The starting design is an antibody Fv modelled against a helicase associated domain protein from Streptomyces, possibly a single domain of it. It sits on a largely helical face of the target.

Target: MSLTHCPKTEKSHAEARKGGSPAFERGLAALAQYKARTGSVGPVSRSHIEVLPDGTQVRLGVFLSNSKSRRAKLSTDKLQQLAAVGLDWAS

Starting design: VH: EVQLQESGAELVRPGTSVKMSCKAAGYTFTYYEIGWVKQRPGHGLEWIGDIAPGIGKTNYNEKFKGKATLTADTSSSTAYMQLSSLTSEDSALYYCARGKLIFKGVLDYWGQGTLVTVSA VL: DIVMTQSPASLSASVGETVTITCRASENIKNYLTWYQQKQGKSPQLLVYNSKFLKEGVPSRFSGSGSGTQFSLKINSLQPEDFGSYYCQHSYKTPYTFGTGTKLEIK

Structure prediction before any mutation:
Amino acid sequence: MSLTHCPKTEKSHAEARKGGSPAFERGLAALAQYKARTGSVGPVSRSHIEVLPDGTQVRLGVFLSNSKSRRAKLSTDKLQQLAAVGLDWAS
Amino acid sequence: EVQLQESGAELVRPGTSVKMSCKAAGYTFTYYEIGWVKQRPGHGLEWIGDIAPGIGKTNYNEKFKGKATLTADTSSSTAYMQLSSLTSEDSALYYCARGKLIFKGVLDYWGQGTLVTVSA
Amino acid sequence: DIVMTQSPASLSASVGETVTITCRASENIKNYLTWYQQKQGKSPQLLVYNSKFLKEGVPSRFSGSGSGTQFSLKINSLQPEDFGSYYCQHSYKTPYTFGTGTKLEIK
């Protein structure tokens, strides 16, 4: 059985996330867990993986690095949350 | 859309127990805490406690220890609160609410409330 | 337990006015202060967290300020939909107690 690319799945995925960001939710949940365990929000190694209670492995270091580089695309609320937790680049 | 659907109103006798439910939808249940709040006319709002369904950890207001028991079922995305040894002081509207990530104790989405009436 | 005291207990104001309600904590809670709005017959809704940050979607006419033991919620250019009750709550340490509430009536 050959695997074929499905353009509609990609469009539906992007459009279904218009009102929210499941990736941001996972990243924020991982950051919350990391902070609760370690008492700090950084520095977090780029290679750090945080395992959530449902077994989901979140690349927290990558999440933070990507959020920083793409901060102009984050909503004001998301930036405020990241700044309030102590990430200097979000302010 | 985040939704917390609470169970229906309860009319119960003193000395009995009641268990109410809070079904979560529109988000990943195990990532967030669920808090519970009591509201009586003239008495404002009282924080009862919270639960982290992913790990089962609970925190209780000391005033409600022995009165309230918080549980959760991750397979059904439902949080529960049981109130025991009911008296007229337990007649109130009870809310469940979702804890905001990172900002512990902050309740960002609320259920519609479960009315409990304790009547002899 | 940390006691949260709100003032005034109630007030009436006209559309377009600016009102300020206050919340005092019995001990230092740093910036761990939250404001909720409860419209008649509805559940509470989050307005402000960590003293000054608006929840997404909350109109900018709302603003929170304060730290330590003294906190304020200001509503500029009051609108008819702002009618209801307002509660502060701290989340500094358990139990997370609520303020006594402020009922805002629109003239």
């Amino acid at each position: 059985m050959s695997l074929t690319h499905c353009p509609k799945t990609e469009k539906s995925h992007a459009e279904a996330r218009k009102g929210g960001s499941p990736a941001f939710e996972r990243g924020l949940a991982a950051l919350a867990q990391y902070k609760a365990r370690t008492g700090s929000v950084g520095p977090v190694s780029r290679s750090h993986i945080e395992v959530l209670p449902d077994g989901t492995q979140v690349r927290l270091g990558v999440f933070l690095s990507n959020s920083k580089s793409r901060r102009a695309k984050l909503s004001t609320d998301k930036l405020q949350q990241l700044a309030a937790v102590g990430l200097d680049w979000a302010s | 859309e985040v939704q917390l659907q609470e169970s229906g109103a309860e009319l119960v006798r003193p000395g009995t127990s009641v268990k109410m439910s809070c079904k979560a939808a529109g988000y990943t249940f195990t990532y967030y805490e669920i808090g519970w709040v009591k509201q009586r006319p003239g008495h404002g709002l009282e924080w009862i406690g919270d639960i982290a369904p992913g790990i089962g950890k609970t925190n209780y207001n000391e005033k409600f220890k022995g009165k309230a028991t918080l549980t959760a079922d991750t397979s059904s995305s439902t949080a529960y609160m049981q109130l025991s040894s009911l008296t007229s002081e337990d007649s109130a509207l009870y809310y469940c609410a979702r804890g905001k990530l990172i900002f512990k104790g902050v309740l960002d989405y609320w259920g519609q409330g479960t009315l409990v009436t304790v009547s002899a | 337990d940390i006691v949260m005291t709100q003032s005034p207990a109630s007030l009436s104001a006209s559309v377009g006015e600016t009102v300020t309600i206050t919340c005092r904590a019995s001990e230092n809670i740093k910036n761990y202060l939250t404001w909720y709005q409860q419209k008649q017959g509805k559940s509470p809704q989050l307005l402000v967290y960590n003293s000054k940050f608006l929840k997404e979607g909350v109109p900018s006419r709302f603003s929170g300020s304060g730290s330590g033991t003294q906190f304020s919620l200001k509503i500029n250019s009051l609108q008819p939909e702002d009618f209801g009750s307002y509660y502060c709550q701290h989340s500094y340490k358990t139990p997370y107690t609520f303020g006594t509430g402020t009922k805002l009536e629109i003239k």

Binder residues are labelled VH or VL and numbered sequentially along each chain; unlabelled residues are the target's. CDR-H1 meets the helix bearing Glu25, CDR-L2 meets the helix bearing Gln80 and Ala84, and CDR-H3 touches both. CDR-H2 reaches the target loop at Pro53. All structures and outcomes here are computed, and experiments might show something different.

The first mutant is VH Tyr31→Ser + VH Lys100→Gln. The tyrosine lies against Glu25, Arg26, Ala29 and Leu52, and the lysine hydrogen-bonds to Gln81. The binder bearing both is predicted to engage the target far less tightly than the starting baseline. It has no reliable placement, and losing the broad ring contact is a plausible, though not isolated, cause.

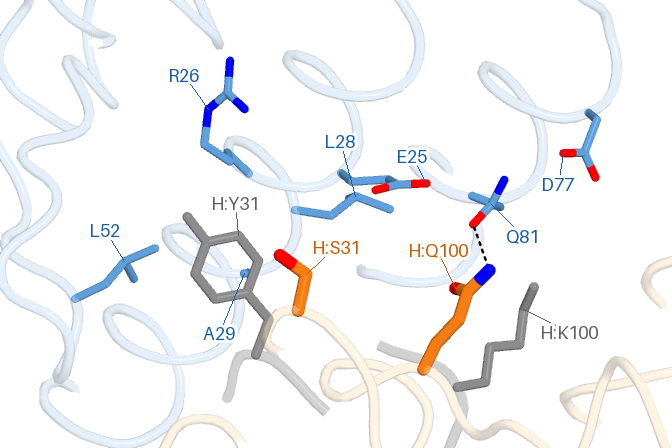
VH Tyr31→Ser + VH Lys100→Gln, old side chains gray and new ones orange, with target residues including Glu25, Arg26, Leu52 and Gln81 in blue. Dashes in these pictures mark polar contacts in a single prediction; only those that persist from model to model count as bonds in the text.

VH Tyr32→Asn + VH Gly54→Phe replaces a tyrosine that rests on and hydrogen-bonds to Glu25, and a glycine that grazes Pro53. By the model's reckoning, this is a weaker binder than the baseline. The phenylalanine settles on Pro53 as VH Ile55 leaves it, and VH Lys100 gains a salt bridge to Asp77. The asparagine holds nothing, however, VH Thr28 loses its bond to Glu25, and VH Ile102 leaves Leu31. The losses around Glu25 probably outweigh the gains.

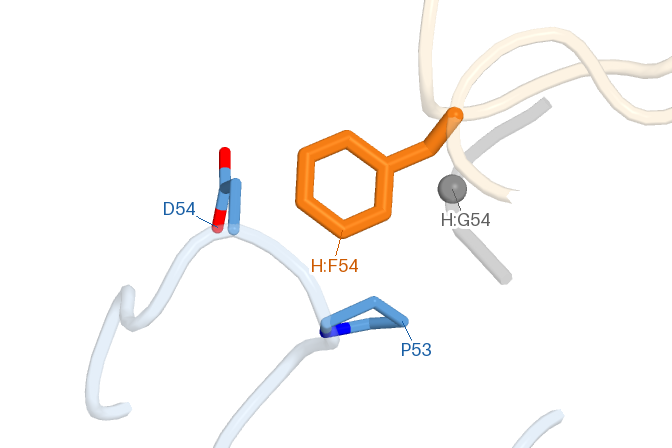
VH Gly54→Phe with target Pro53 and Asp54.

VH Tyr32→His changes that same partner of Glu25 on its own. Predicted binding is diminished relative to the baseline. The placement becomes uncertain, perhaps because histidine, though aromatic and able to hydrogen-bond, lacks the reach of the tyrosine hydroxyl.

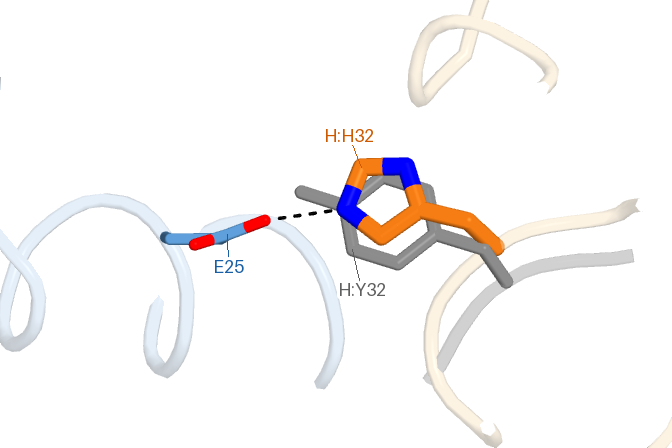
VH Tyr32→His with target Glu25.

VH Phe103→Leu removes a CDR-H3 ring lying against Gln81 and Ala84. Upon this substitution, the modelled complex forms more readily, and the mutant becomes the baseline. The leucine only brushes Ala84, while the backbone of VL Leu54 gains a hydrogen bond to Gln80. VH Thr28 lets go of Glu25, and VH Leu101 of Leu28 and Ala29. A smaller side chain may let VL settle against its helix, though the contacts alone do not explain the gain.

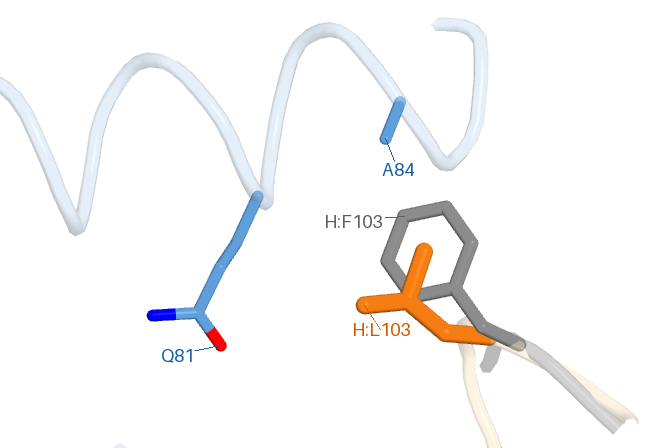
VH Phe103→Leu with target Gln81 and Ala84.

VH Tyr32→Ile + VL Leu54→Ser alters residues bonded to Glu25 and, through the backbone, to Gln80. According to the prediction, the pair makes the binder much worse than the baseline at holding the target. No dependable pose emerges. Serine could keep a backbone bond whereas isoleucine has no hydroxyl, so suspicion falls on the VH substitution without clearing the other.

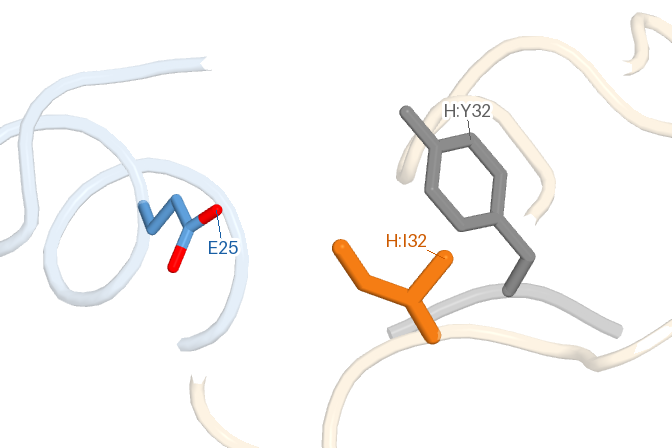
VH Tyr32→Ile with target Glu25.

VH Gly99→Ala adds a methyl group at a CDR-H3 position with no lasting target contact. This mutant is expected to engage the target less tightly than the baseline. The alanine makes no contact either, and VH Leu101 even regains Leu28 and Ala29. Contacts do not account for the loss; the loop may need glycine's flexibility.

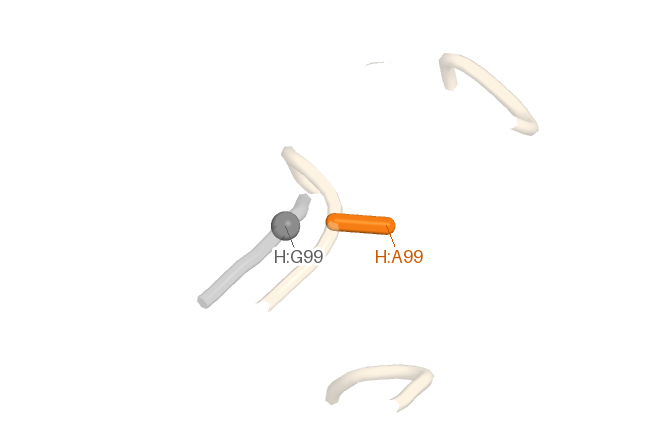
VH Gly99→Ala, with no target residue near enough to draw.

VH Tyr31→Glu + VH Leu103→Pro replaces the ring spanning Glu25, Arg26, Ala29 and Leu52, and the leucine beside Ala84. The model rates it a far weaker binder than the baseline and cannot place it with confidence. An acid near Glu25 and a proline constraining CDR-H3 could each contribute.

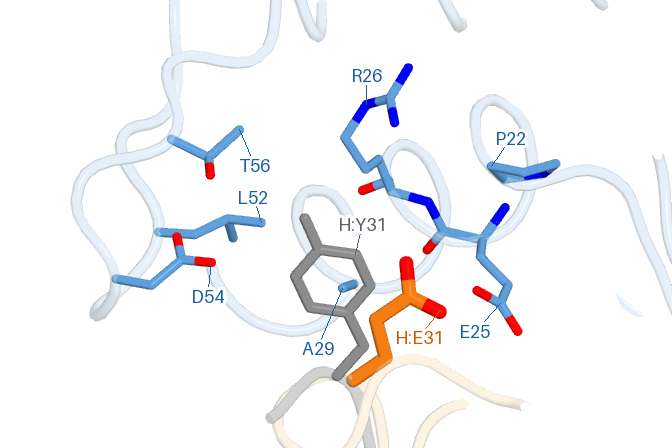
VH Tyr31→Glu laid onto the earlier design's pose, with target residues including Glu25, Arg26, Ala29 and Leu52.

In VH Lys100→Leu + VL Lys55→His, the first lysine leans on Gln81 and the second has no stable target contact. Predicted binding is roughly preserved, and the baseline stays. Neither new side chain holds the target, while VL Phe53 picks up Ala83. A positive charge at VH position 100 therefore seems dispensable.

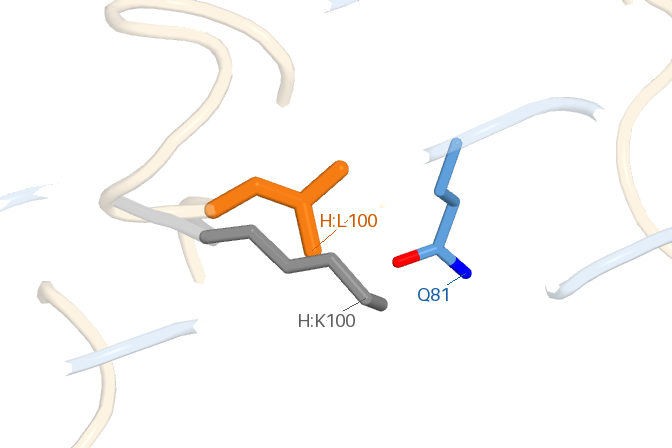
VH Lys100→Leu with target Gln81.

VH Tyr32→Lys + VL Glu56→Tyr exchanges the tyrosine bonded to Glu25 and a glutamate lying against the like-charged Asp77. With both substitutions, the complex is predicted to form far less readily than the baseline's. Its pose is unresolved. The charges look favorable on paper, but any benefit seems insufficient to replace the ring and hydroxyl of VH Tyr32.

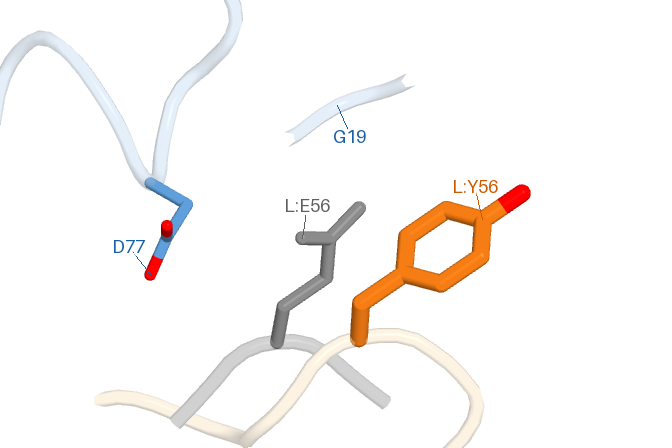
VL Glu56→Tyr with target Gly19 and Asp77.

VH Ile55→Thr + VL Phe53→Tyr changes an isoleucine on Pro53 and a ring on Gln80 and Ala84. The prediction has this binder holding the target better than the baseline, and both substitutions carry forward. The threonine only skims Pro53, and the tyrosine keeps the old ring's contacts. VH Lys100 regains its hydrogen bond to Gln81, and VH Leu103 reaches Val85. CDR-H3 may be seated better, but neither substitution can be credited alone.

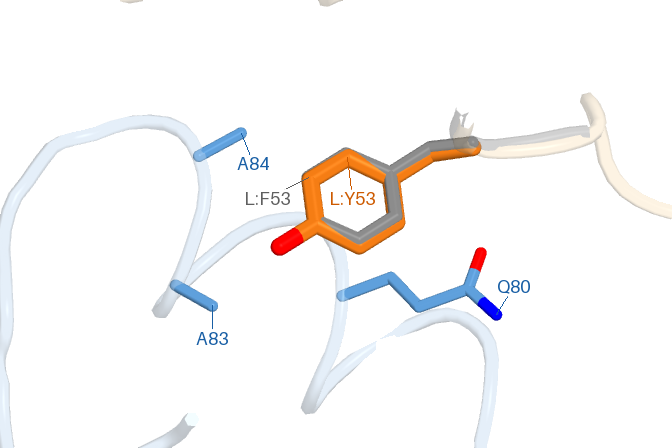
VL Phe53→Tyr with target Gln80, Ala83 and Ala84.

VH Tyr31→Asp changes only the ring covering Glu25, Arg26, Ala29 and Leu52. The binder bearing it is computed to engage the target less tightly than the baseline. The aspartate forms a salt bridge with Arg26 and touches Ala29, but Glu25 and Leu52 are out of contact with it, and VH Tyr32 no longer rests against Glu25. Broad packing appears to be worth more here than an ion pair.

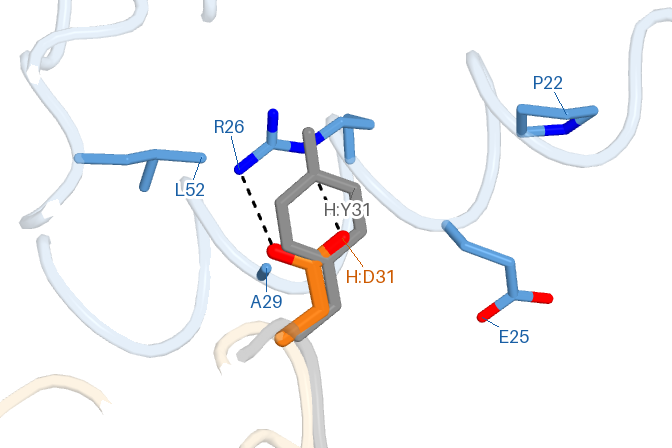
VH Tyr31→Asp with target Pro22, Glu25, Arg26, Ala29 and Leu52.

VH Lys100→Asp reverses the charge of a residue that now forms a salt bridge with Glu25 while touching and hydrogen-bonding to Gln81. By the model's reckoning, it is a much weaker binder than the baseline. No trustworthy pose remains, plausibly because the short acid repels Glu25 and offers Gln81 little surface.

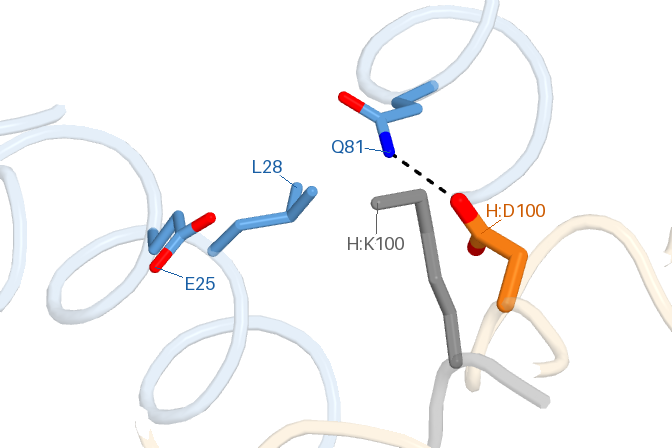
VH Lys100→Asp with target Glu25, Leu28 and Gln81.

VH Tyr31→Asn + VH Leu103→Ile replaces the ring between the Glu25 helix and Leu52, and the leucine on Ala84 and Val85. Predicted binding is greatly diminished from the baseline. The binder shifts, with the asparagine keeping only Ala29 and the isoleucine only Ala84. VH Leu101 regains Leu28 and Ala29, but VH Ile102 loses Leu31 and Lys35, and VL Tyr49 loses Ala84. The missing ring is again a likely cause, and isoleucine's branching may add to it.

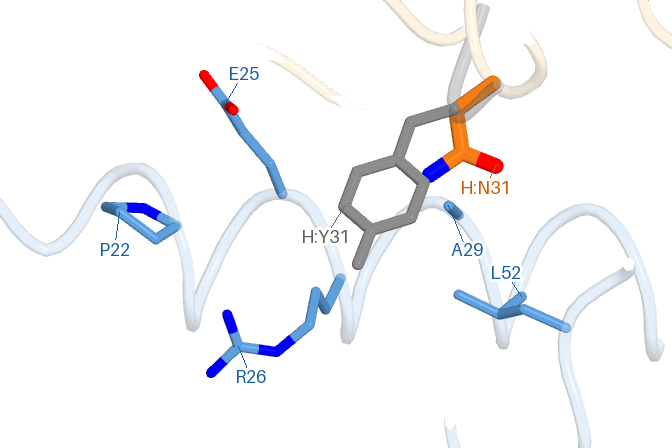
VH Tyr31→Asn with target Pro22, Glu25, Arg26, Ala29 and Leu52.

VL Ser51→Ala removes a hydroxyl from a CDR-L2 residue with no persistent target contact. The modelled complex forms about as readily, and the baseline is kept. The alanine also stays clear of the target, which probably explains the indifference.

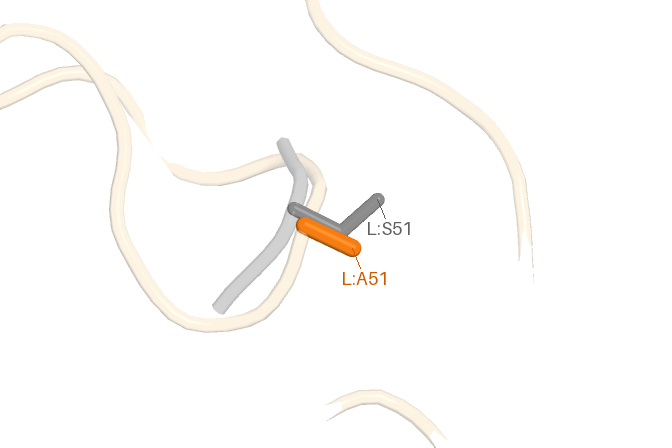
VL Ser51→Ala, with no target residue near enough to draw.

VH Pro53→Ala + VH Lys100→Met changes a CDR-H2 proline with no steady contact and the lysine bridging Glu25 and Gln81. According to the prediction, the pair makes the binder better at holding the target, and it becomes the baseline. The alanine stays off the target, and the methionine lies against Gln81 without the lysine's polar bonds. VH Thr28 now bonds to Glu25 through both backbone and side chain, and VH Leu101 returns to Leu28. VH Ile102 gives up Leu31 and Lys35, and VH Leu103 gives up Val85. A long, unbranched hydrophobic chain may suit this spot, though removing the proline could also help the loops settle.

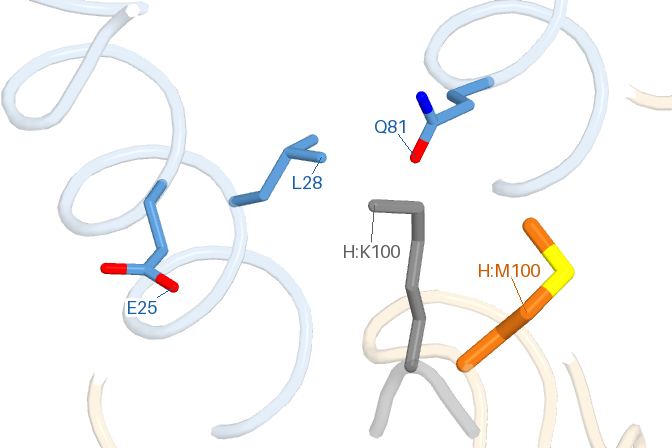
VH Lys100→Met with target Glu25, Leu28 and Gln81.

This mutant is the best overall, with a confidently modelled interface and far better predicted binding than the start. It carries VH Pro53→Ala + VH Ile55→Thr + VH Lys100→Met + VH Phe103→Leu + VL Phe53→Tyr.

Final design: VH: EVQLQESGAELVRPGTSVKMSCKAAGYTFTYYEIGWVKQRPGHGLEWIGDIAAGTGKTNYNEKFKGKATLTADTSSSTAYMQLSSLTSEDSALYYCARGMLILKGVLDYWGQGTLVTVSA VL: DIVMTQSPASLSASVGETVTITCRASENIKNYLTWYQQKQGKSPQLLVYNSKYLKEGVPSRFSGSGSGTQFSLKINSLQPEDFGSYYCQHSYKTPYTFGTGTKLEIK

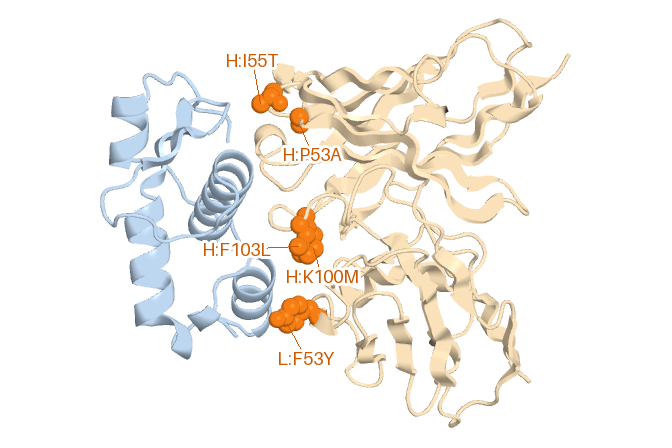
The whole final complex, target pale blue and binder pale orange, with side chains that differ from the start as orange spheres.

The predictions favor a binder that holds both helices. On one, VH Tyr31 supplies a broad ring, while VH Tyr32 and VH Thr28 hydrogen-bond to Glu25. On the other, VL Tyr53, VL Tyr49 and VL Asn50 cover Ala84, and the VL Leu54 backbone bonds to Gln80. Between them, hydrophobic VH Met100, VH Leu101 and VH Ile102 together meet Gln81, Leu28, Ala29 and Val85. Leucine is preferred to phenylalanine at VH position 103, the only gain traced to a single substitution. VL Glu56 still sits beside Asp77, and relieving that like-charge pairing remains untested on its own.

The predictions argue against an acid at VH position 100 and against even a methyl group on VH Gly99. Most consistently, they argue against replacing VH Tyr31 or VH Tyr32, even with a charge that complements the target.